# Mutating a minibinder against an NTF2 family protein

The target is a nuclear transport factor 2 (NTF2) family protein from Rhodococcus corynebacterioides. Its binding site combines a helix, nearby loops and several strands, one with an exposed edge. The binder is a 66-residue miniprotein.

Target sequence: MVPDRHGCGGGHRAAIETWMAEAVSGSPFTYTAEFTGATATDTGVEVRQHLEGDFPGGVVDLHYRFRMDGALIGRVVIEP

Starting binder: MRYVEFVIFKNGEEYFIKIYKDGDRFILIIRDEEGEEVSRRVSPEELKRFFKNNFFEDLDFILENL

Structure prediction before any mutation:
């Protein structure tokens, strides 16, 4: 019998499908977002916010890193 | 074809998201670090809800870059 690597594909796809379905059709979280600062970066800007609301955990500080590609934003990174 | 890309950290994992305009709707694509990818054609309202639930409320910003 040839060993088969499994559990690396099917469960992850289902999790993404569930996240996408719930996020597009569910009731949105209710939260406040407080701007706490911004910093210019080599390729754009980083914005910081403090959020409180009815999402899991109830409180989070997030960084939004905008990367400029000419006059347009090419990528936005959202991370704690 | 122009797109906007997001990277969102969720539960300690990194997800890569692309949005393309498709007529009056959008194609929302989510890919994880292992390469699993799911796509869905969504309305503007669905796109707004998706990003609101991921803590990004400025839909006009997204639309200006498509």
């Amino acid at each position: 019998m040839v060993p088969d690597r499994h559990g690396c594909g099917g469960g992850h796809r289902a999790a993404i499908e569930t996240w996408m379905a719930e996020a597009v059709s569910g009731s949105p979280f209710t939260y406040t977002a407080e701007f706490t600062g911004a910093t210019a970066t080599d390729t754009g800007v980083e914005v910081r916010q403090h959020l409180e609301g009815d999402f899991p955990g109830g409180v989070v500080d997030l960084h939004y890193r905008f990367r400029m590609d000419g006059a347009l934003i090419g990528r936005v990174v959202i991370e704690p | 074809m122009r797109y906007v890309e997001f990277v969102i950290f969720k539960n300690g994992e990194e997800y890569f998201i692309k949005i393309y305009k498709d007529g009056d709707r959008f194609i929302l694509i989510i890919r994880d670090e292992e390469g699993e990818e799911v796509s869905r054609r969504v309305s503007p309202e669905e796109l707004k809800r998706f990003f609101k639930n991921n803590f990004f409320e400025d839909l006009d910003f997204i639309l200006e870059n498509l």

At the start, the binder's first strand pairs with the target's strand around V76 and I78. Its sheet and first helix cover target W19, M20 and V24, and a loop reaches toward target Y31 and Y64. All structures and binding effects described here come from computation, not measurement.

Each step mutates the binder and is compared with the current lead, the best design so far.

## Step 1: R2L and F55T

Q: Would R2L with F55T hurt the binder's grip on the target?

A: Yes, predicted binding is far weaker, with no reliable bound structure. Binder F55 sits in a loop, nestled among the target's F29, Y31, L51, F55 and L62, and threonine is probably too small and polar to replace it. Binder R2 only grazes target L72, but it changes too, so the blame cannot be assigned. The starting design stays the lead.

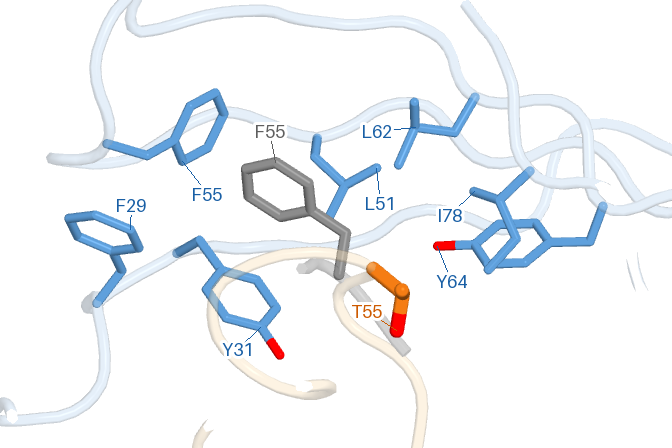
F55T beside target F29, Y31, L51, F55, L62, Y64 and I78, with the old side chain gray, the new one orange and target residues blue. The close-ups each come from a single predicted structure, whose polar contacts are dashed; the discussion ignores those that don't recur across predictions.

## Step 2: D32Y and N65E

Q: If D32Y and N65E were made, would the binder lose grip?

A: No, its predicted grip stays about the same. On the third strand, Y32 rests against target H12, giving up the aspartate's hydrogen bond to it and its contact with target I16. In the second helix, E65 keeps the hydrogen bond to the target's I73 backbone and adds packing there. Gains and losses may cancel, and neither mutation is kept.

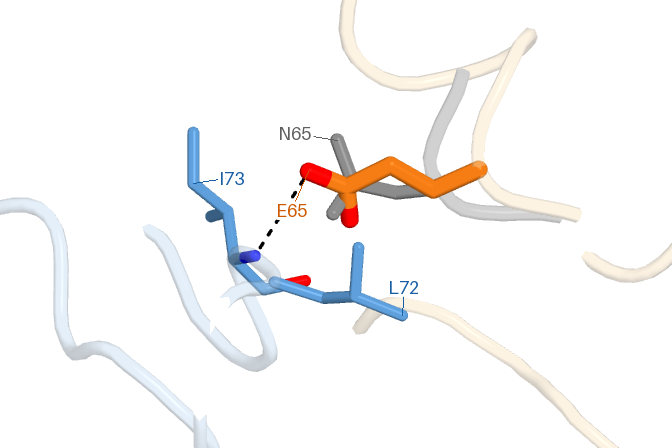
N65E with target L72 and I73.

## Step 3: F6Y and E37R

Q: Do F6Y and E37R reduce affinity for the target?

A: Yes, predicted affinity falls. On the first strand, binder F6 touches target V76 and I78, while tyrosine retains only V76. Its hydroxyl may sit poorly in this nonpolar patch. Binder position 37 still bonds to target R13 through its backbone, though the new positive charge could be unwelcome near that arginine. Both are dropped.

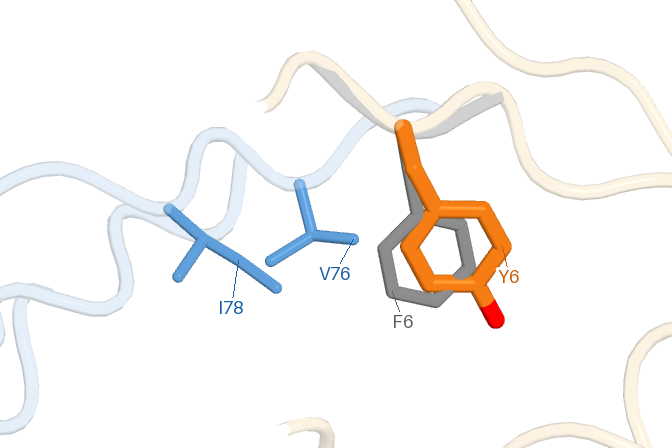
F6Y with target V76 and I78.

## Step 4: I8L

Q: Does I8L strengthen binding?

A: Yes, the prediction improves. Leucine keeps this first-strand position against target I78 and also reaches target W19. Branching farther from the backbone may help it span the target's strand and helix. That apparently outweighs lost contacts, including binder F9's backbone hydrogen bond to target I78. The I8L variant becomes the current lead.

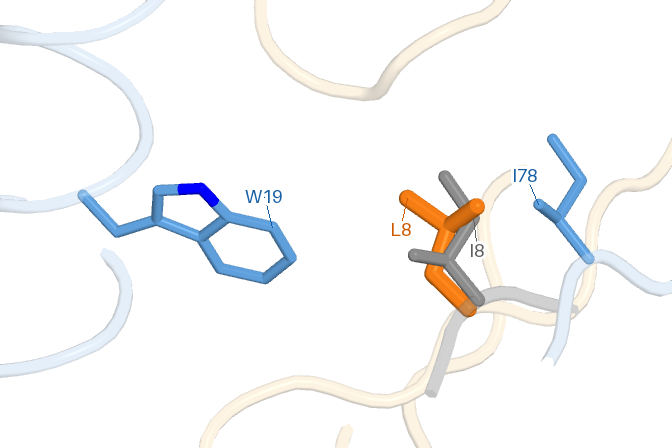
I8L with target W19 and I78.

## Step 5: D32N and R40K

Q: Might the D32N and R40K variant be expected to bind more poorly?

A: Yes, much poorer binding is expected. Binder N32 touches target I16 just as aspartate does. On the fourth strand, however, R40 lies across target M20 and V24, which lysine hardly reaches. Losing arginine's broad, flat end may matter, although removing the charge at 32 could also contribute. The lead is unchanged.

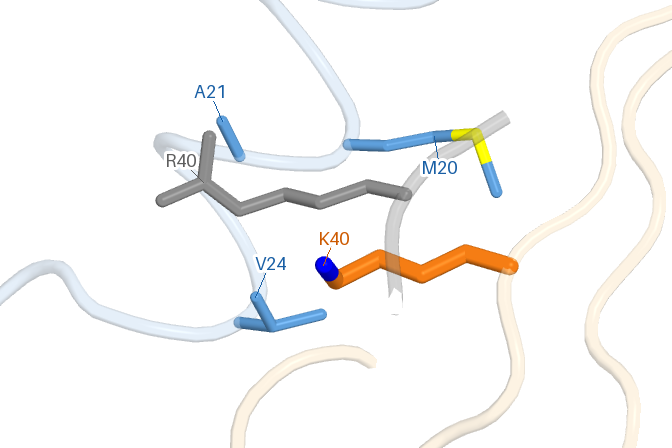
R40K with target M20, A21 and V24.

## Step 6: E5L

Q: Is binding preserved in the E5L variant?

A: No, it is predicted to drop sharply. Binder E5 forms a salt bridge with target R75 and backbone hydrogen bonds with target G74 and V76. Leucine loses all of these and merely brushes target I73. The charge pair probably helps hold the two strands together. E5 stays.

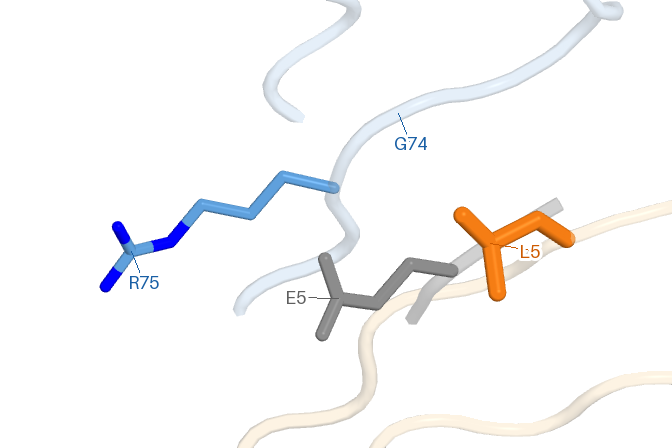
E5L with target G74 and R75.

## Step 7: F61M

Q: Would F61M hurt the binder's grip?

A: Yes, severely in the prediction, which finds no dependable way for the two to dock. Binder F61, in the second helix, presses against target F66 and I73. Methionine is also hydrophobic, but its flexible, unbranched chain may support this patch, or the helix itself, less well. It is not kept.

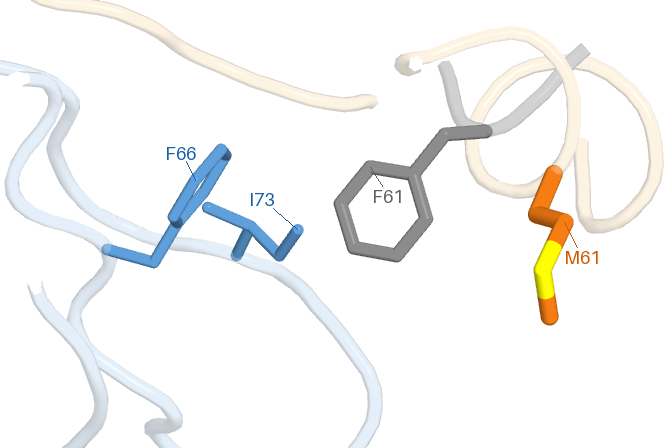
F61M with target F66 and I73.

## Step 8: V4I and N54H

Q: If V4I and N54H were made, would the binder lose grip?

A: No, its predicted grip tightens. In the current lead, N54 at the end of the first helix scarcely meets target W19. Histidine both packs against that tryptophan and hydrogen-bonds to it, while binder L8 and F50 lose their contacts with it. I4, on the first strand, only skims the target, like the valine before it. Histidine looks the likelier contributor, but it is not tested alone. Both mutations join the lead.

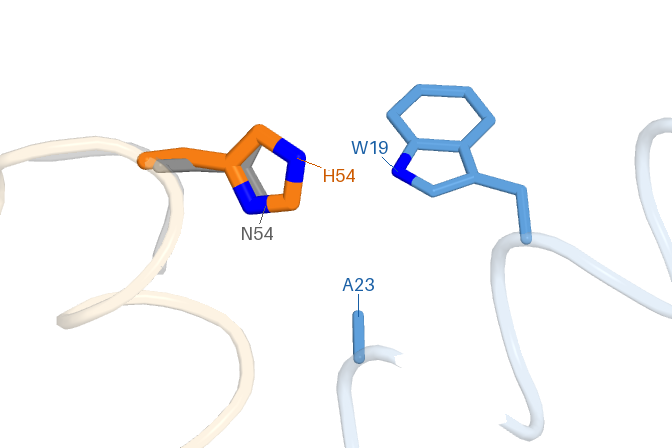
N54H with target W19 and A23.

## Step 9: K10R and F61L

Q: Do K10R and F61L reduce affinity?

A: No, predicted affinity increases. On the first strand, R10 lies against target W19 as lysine did. Binder L61 keeps target F66 and I73 but lets go of V76, while binder I4 and N65 gain contacts with target I73 and L72. Position 61 thus need not be aromatic, and branched leucine may fit where methionine does not. The two effects cannot be separated, and both mutations are carried forward.

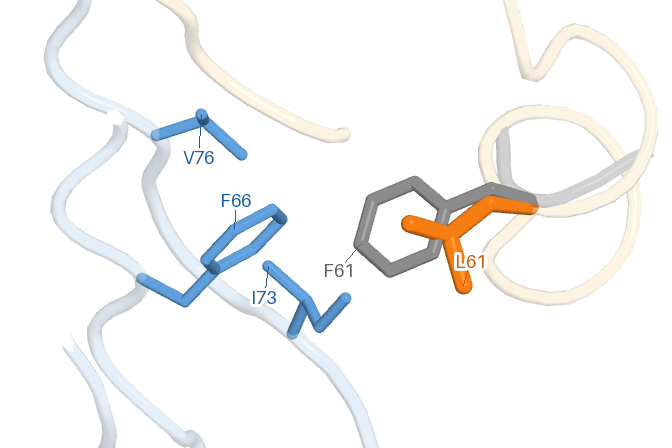
F61L with target F66, I73 and V76.

## Step 10: I30T and N53Y

Q: Do I30T and N53Y strengthen binding?

A: No, modelled binding gets much weaker. On the third strand, binder I30 covers target I16, W19 and M20, whereas the smaller, polar threonine reaches only I16. In the first helix, N53 hydrogen-bonds to the backbone of target A23 and F29, but tyrosine just leans on A23. Either loss could be costly, and the lead stands.

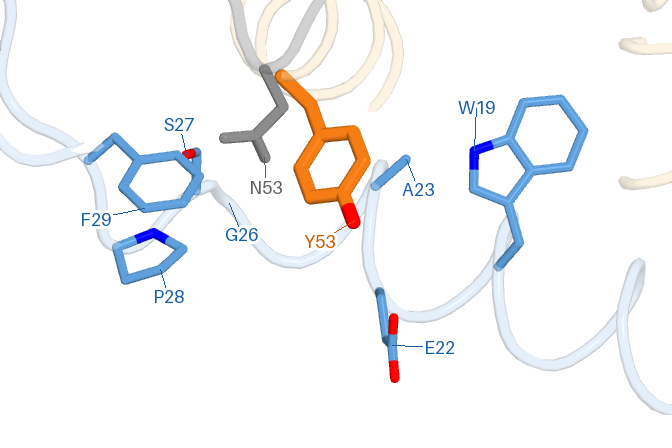
N53Y with target W19, E22, A23, G26, S27, P28 and F29.

## Step 11: R40M and N53E

Q: Might the R40M and N53E variant be expected to bind more poorly?

A: Yes, far poorer binding is expected. Binder M40 keeps target M20 and V24 and adds A21. Binder E53 loses both hydrogen bonds to the target backbone, plausibly because glutamate cannot donate them as asparagine's amide can. This echoes the previous step and points toward position 53, without clearing R40M. Neither is kept.

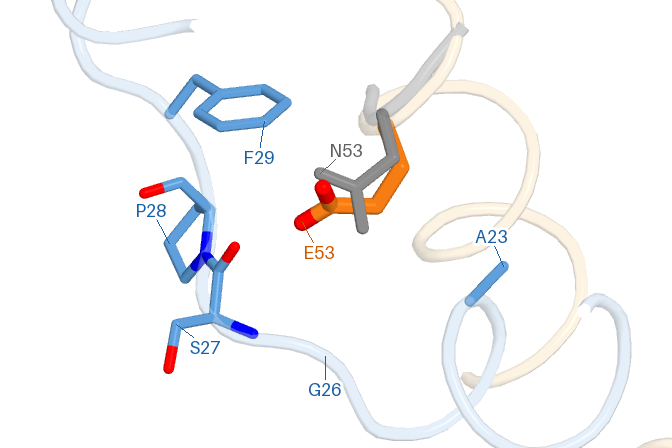
N53E with target A23, G26, S27, P28 and F29.

## Step 12: F50W

Q: Is binding preserved in the F50W variant?

A: No, predicted binding is reduced. Binder F50, in the first helix, rests on target A23 and V24. Tryptophan gains packing and a hydrogen bond with target W19, but loses V24 and the backbone bond to A23. Binder R49 also stops packing on V24, suggesting that the larger ring disturbs how the helices meet. F50 stays.

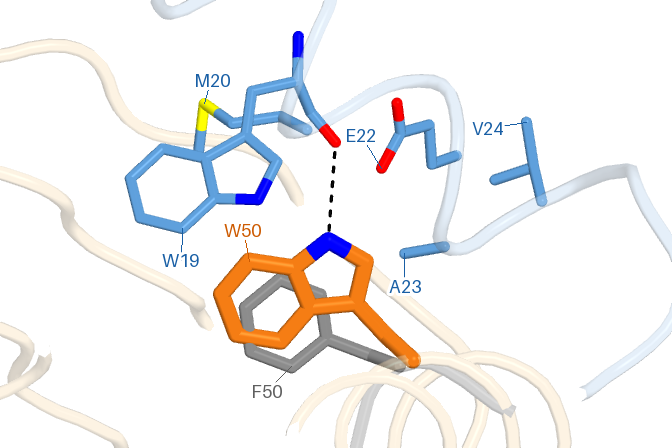
F50W with target W19, M20, E22, A23 and V24.

## Step 13: F6V and H54Y

Q: Would F6V with H54Y hurt the binder's grip?

A: Yes, the predicted loss is large. Binder V6 still touches target V76 and I78, and Y54 still packs on and hydrogen-bonds to target W19, so these contacts do not explain it. Binder I4, V7 and L8 each lose a contact with the target's strand, perhaps because the changed side-chain sizes shift the fit. Both mutations are dropped.

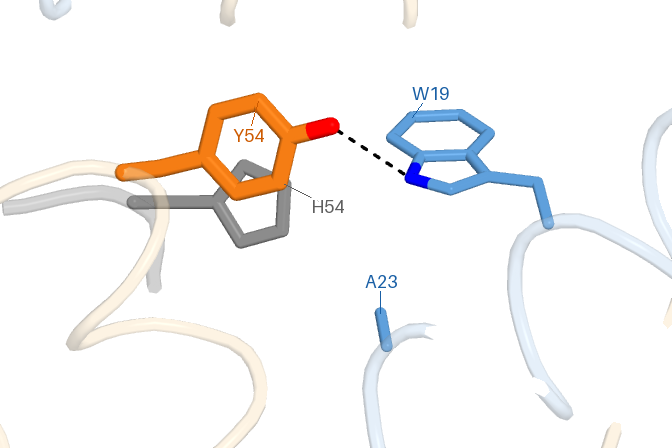
H54Y with target W19 and A23.

## Step 14: R2F

Q: If R2F were made, would the binder lose grip?

A: Yes, its predicted grip loosens drastically, and no trustworthy complex emerges. Binder R2, near the chain's start, touches only target L72, which hardly explains so large an effect. Leucine here also accompanies a collapse in step 1, so this position may need a polar or charged residue. R2 stays.

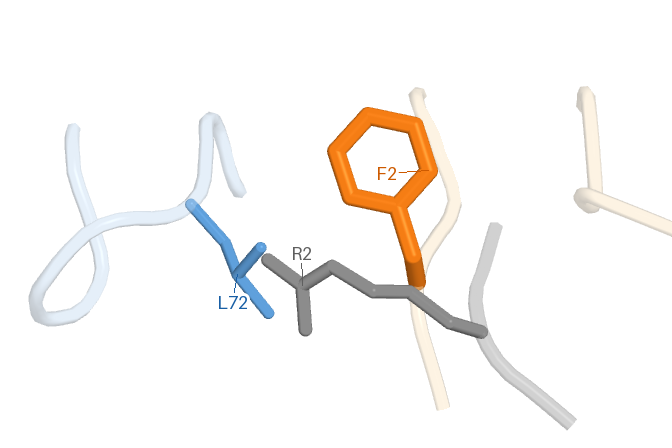
R2F with target L72.

## Step 15: L8M and F55Y

Q: Do L8M and F55Y reduce affinity?

A: Yes, computed affinity decreases. Binder M8 largely slips away from target I78, which leucine packs against. Binder Y55 keeps all of the phenylalanine's partners, including the backbone hydrogen bond to target Y64. The cost could come from looser packing at 8 or from placing a hydroxyl in a mostly nonpolar pocket. The lead is unchanged.

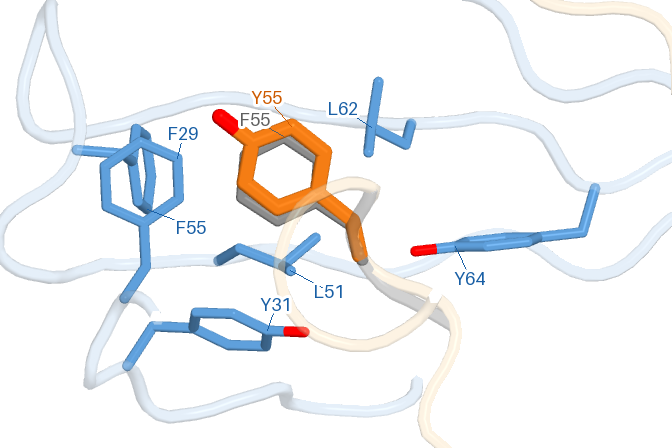
F55Y with target F29, Y31, L51, F55, L62 and Y64.

## Step 16: F9M and E46R

Q: Do F9M and E46R strengthen binding?

A: No, predicted binding is much weaker. On the first strand, M9 keeps target E79 and adds P80. In the first helix, R46 touches target V24 as glutamate does. These contacts offer no explanation, though elsewhere binder F6 loses target I78 and binder L61 loses target F66. Neither mutation is kept.

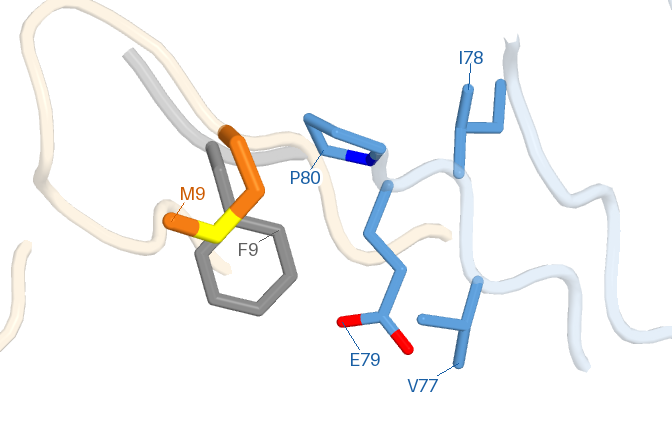
F9M with target V77, I78, E79 and P80.

## The best design

The lead from step 9 is the best overall, carrying V4I, I8L, K10R, N54H and F61L. It is predicted to bind far better than the start, with a confidently modelled interface.

Final binder: MRYIEFVLFRNGEEYFIKIYKDGDRFILIIRDEEGEEVSRRVSPEELKRFFKNHFFEDLDLILENL

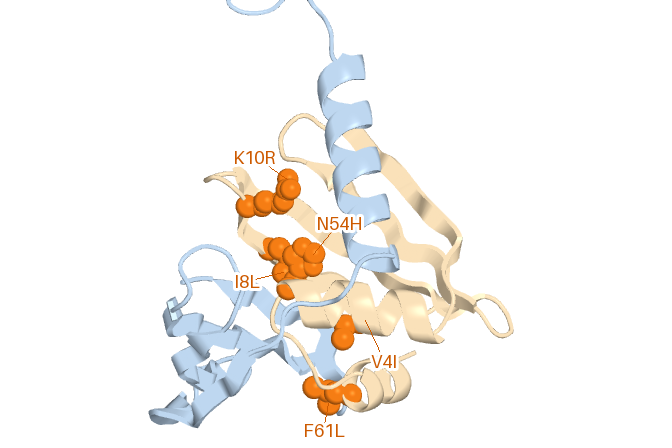
The final complex, with the target pale blue, the binder pale orange and side chains that differ from the start as orange spheres.

## What this target wants

Along the target's exposed strand, the predictions favor backbone pairing through binder positions 5 and 7, with glutamate at 5 facing target R75. Beside them, phenylalanine at 6 and leucine at 8 cover target I78.

Over the target's helix, they favor binder I30, R40 and F50 for packing, a small polar ring such as H54 against target W19, and an amide at 53 to bond with the target backbone. The nonpolar pocket near target Y31 suits phenylalanine at binder 55, and target F66 and I73 accept leucine or phenylalanine at 61. Much of this rests on paired mutations and is tentative.

The clearest things to avoid, each predicted to weaken binding on its own, are phenylalanine at binder position 2, leucine at 5, tryptophan at 50 and methionine at 61.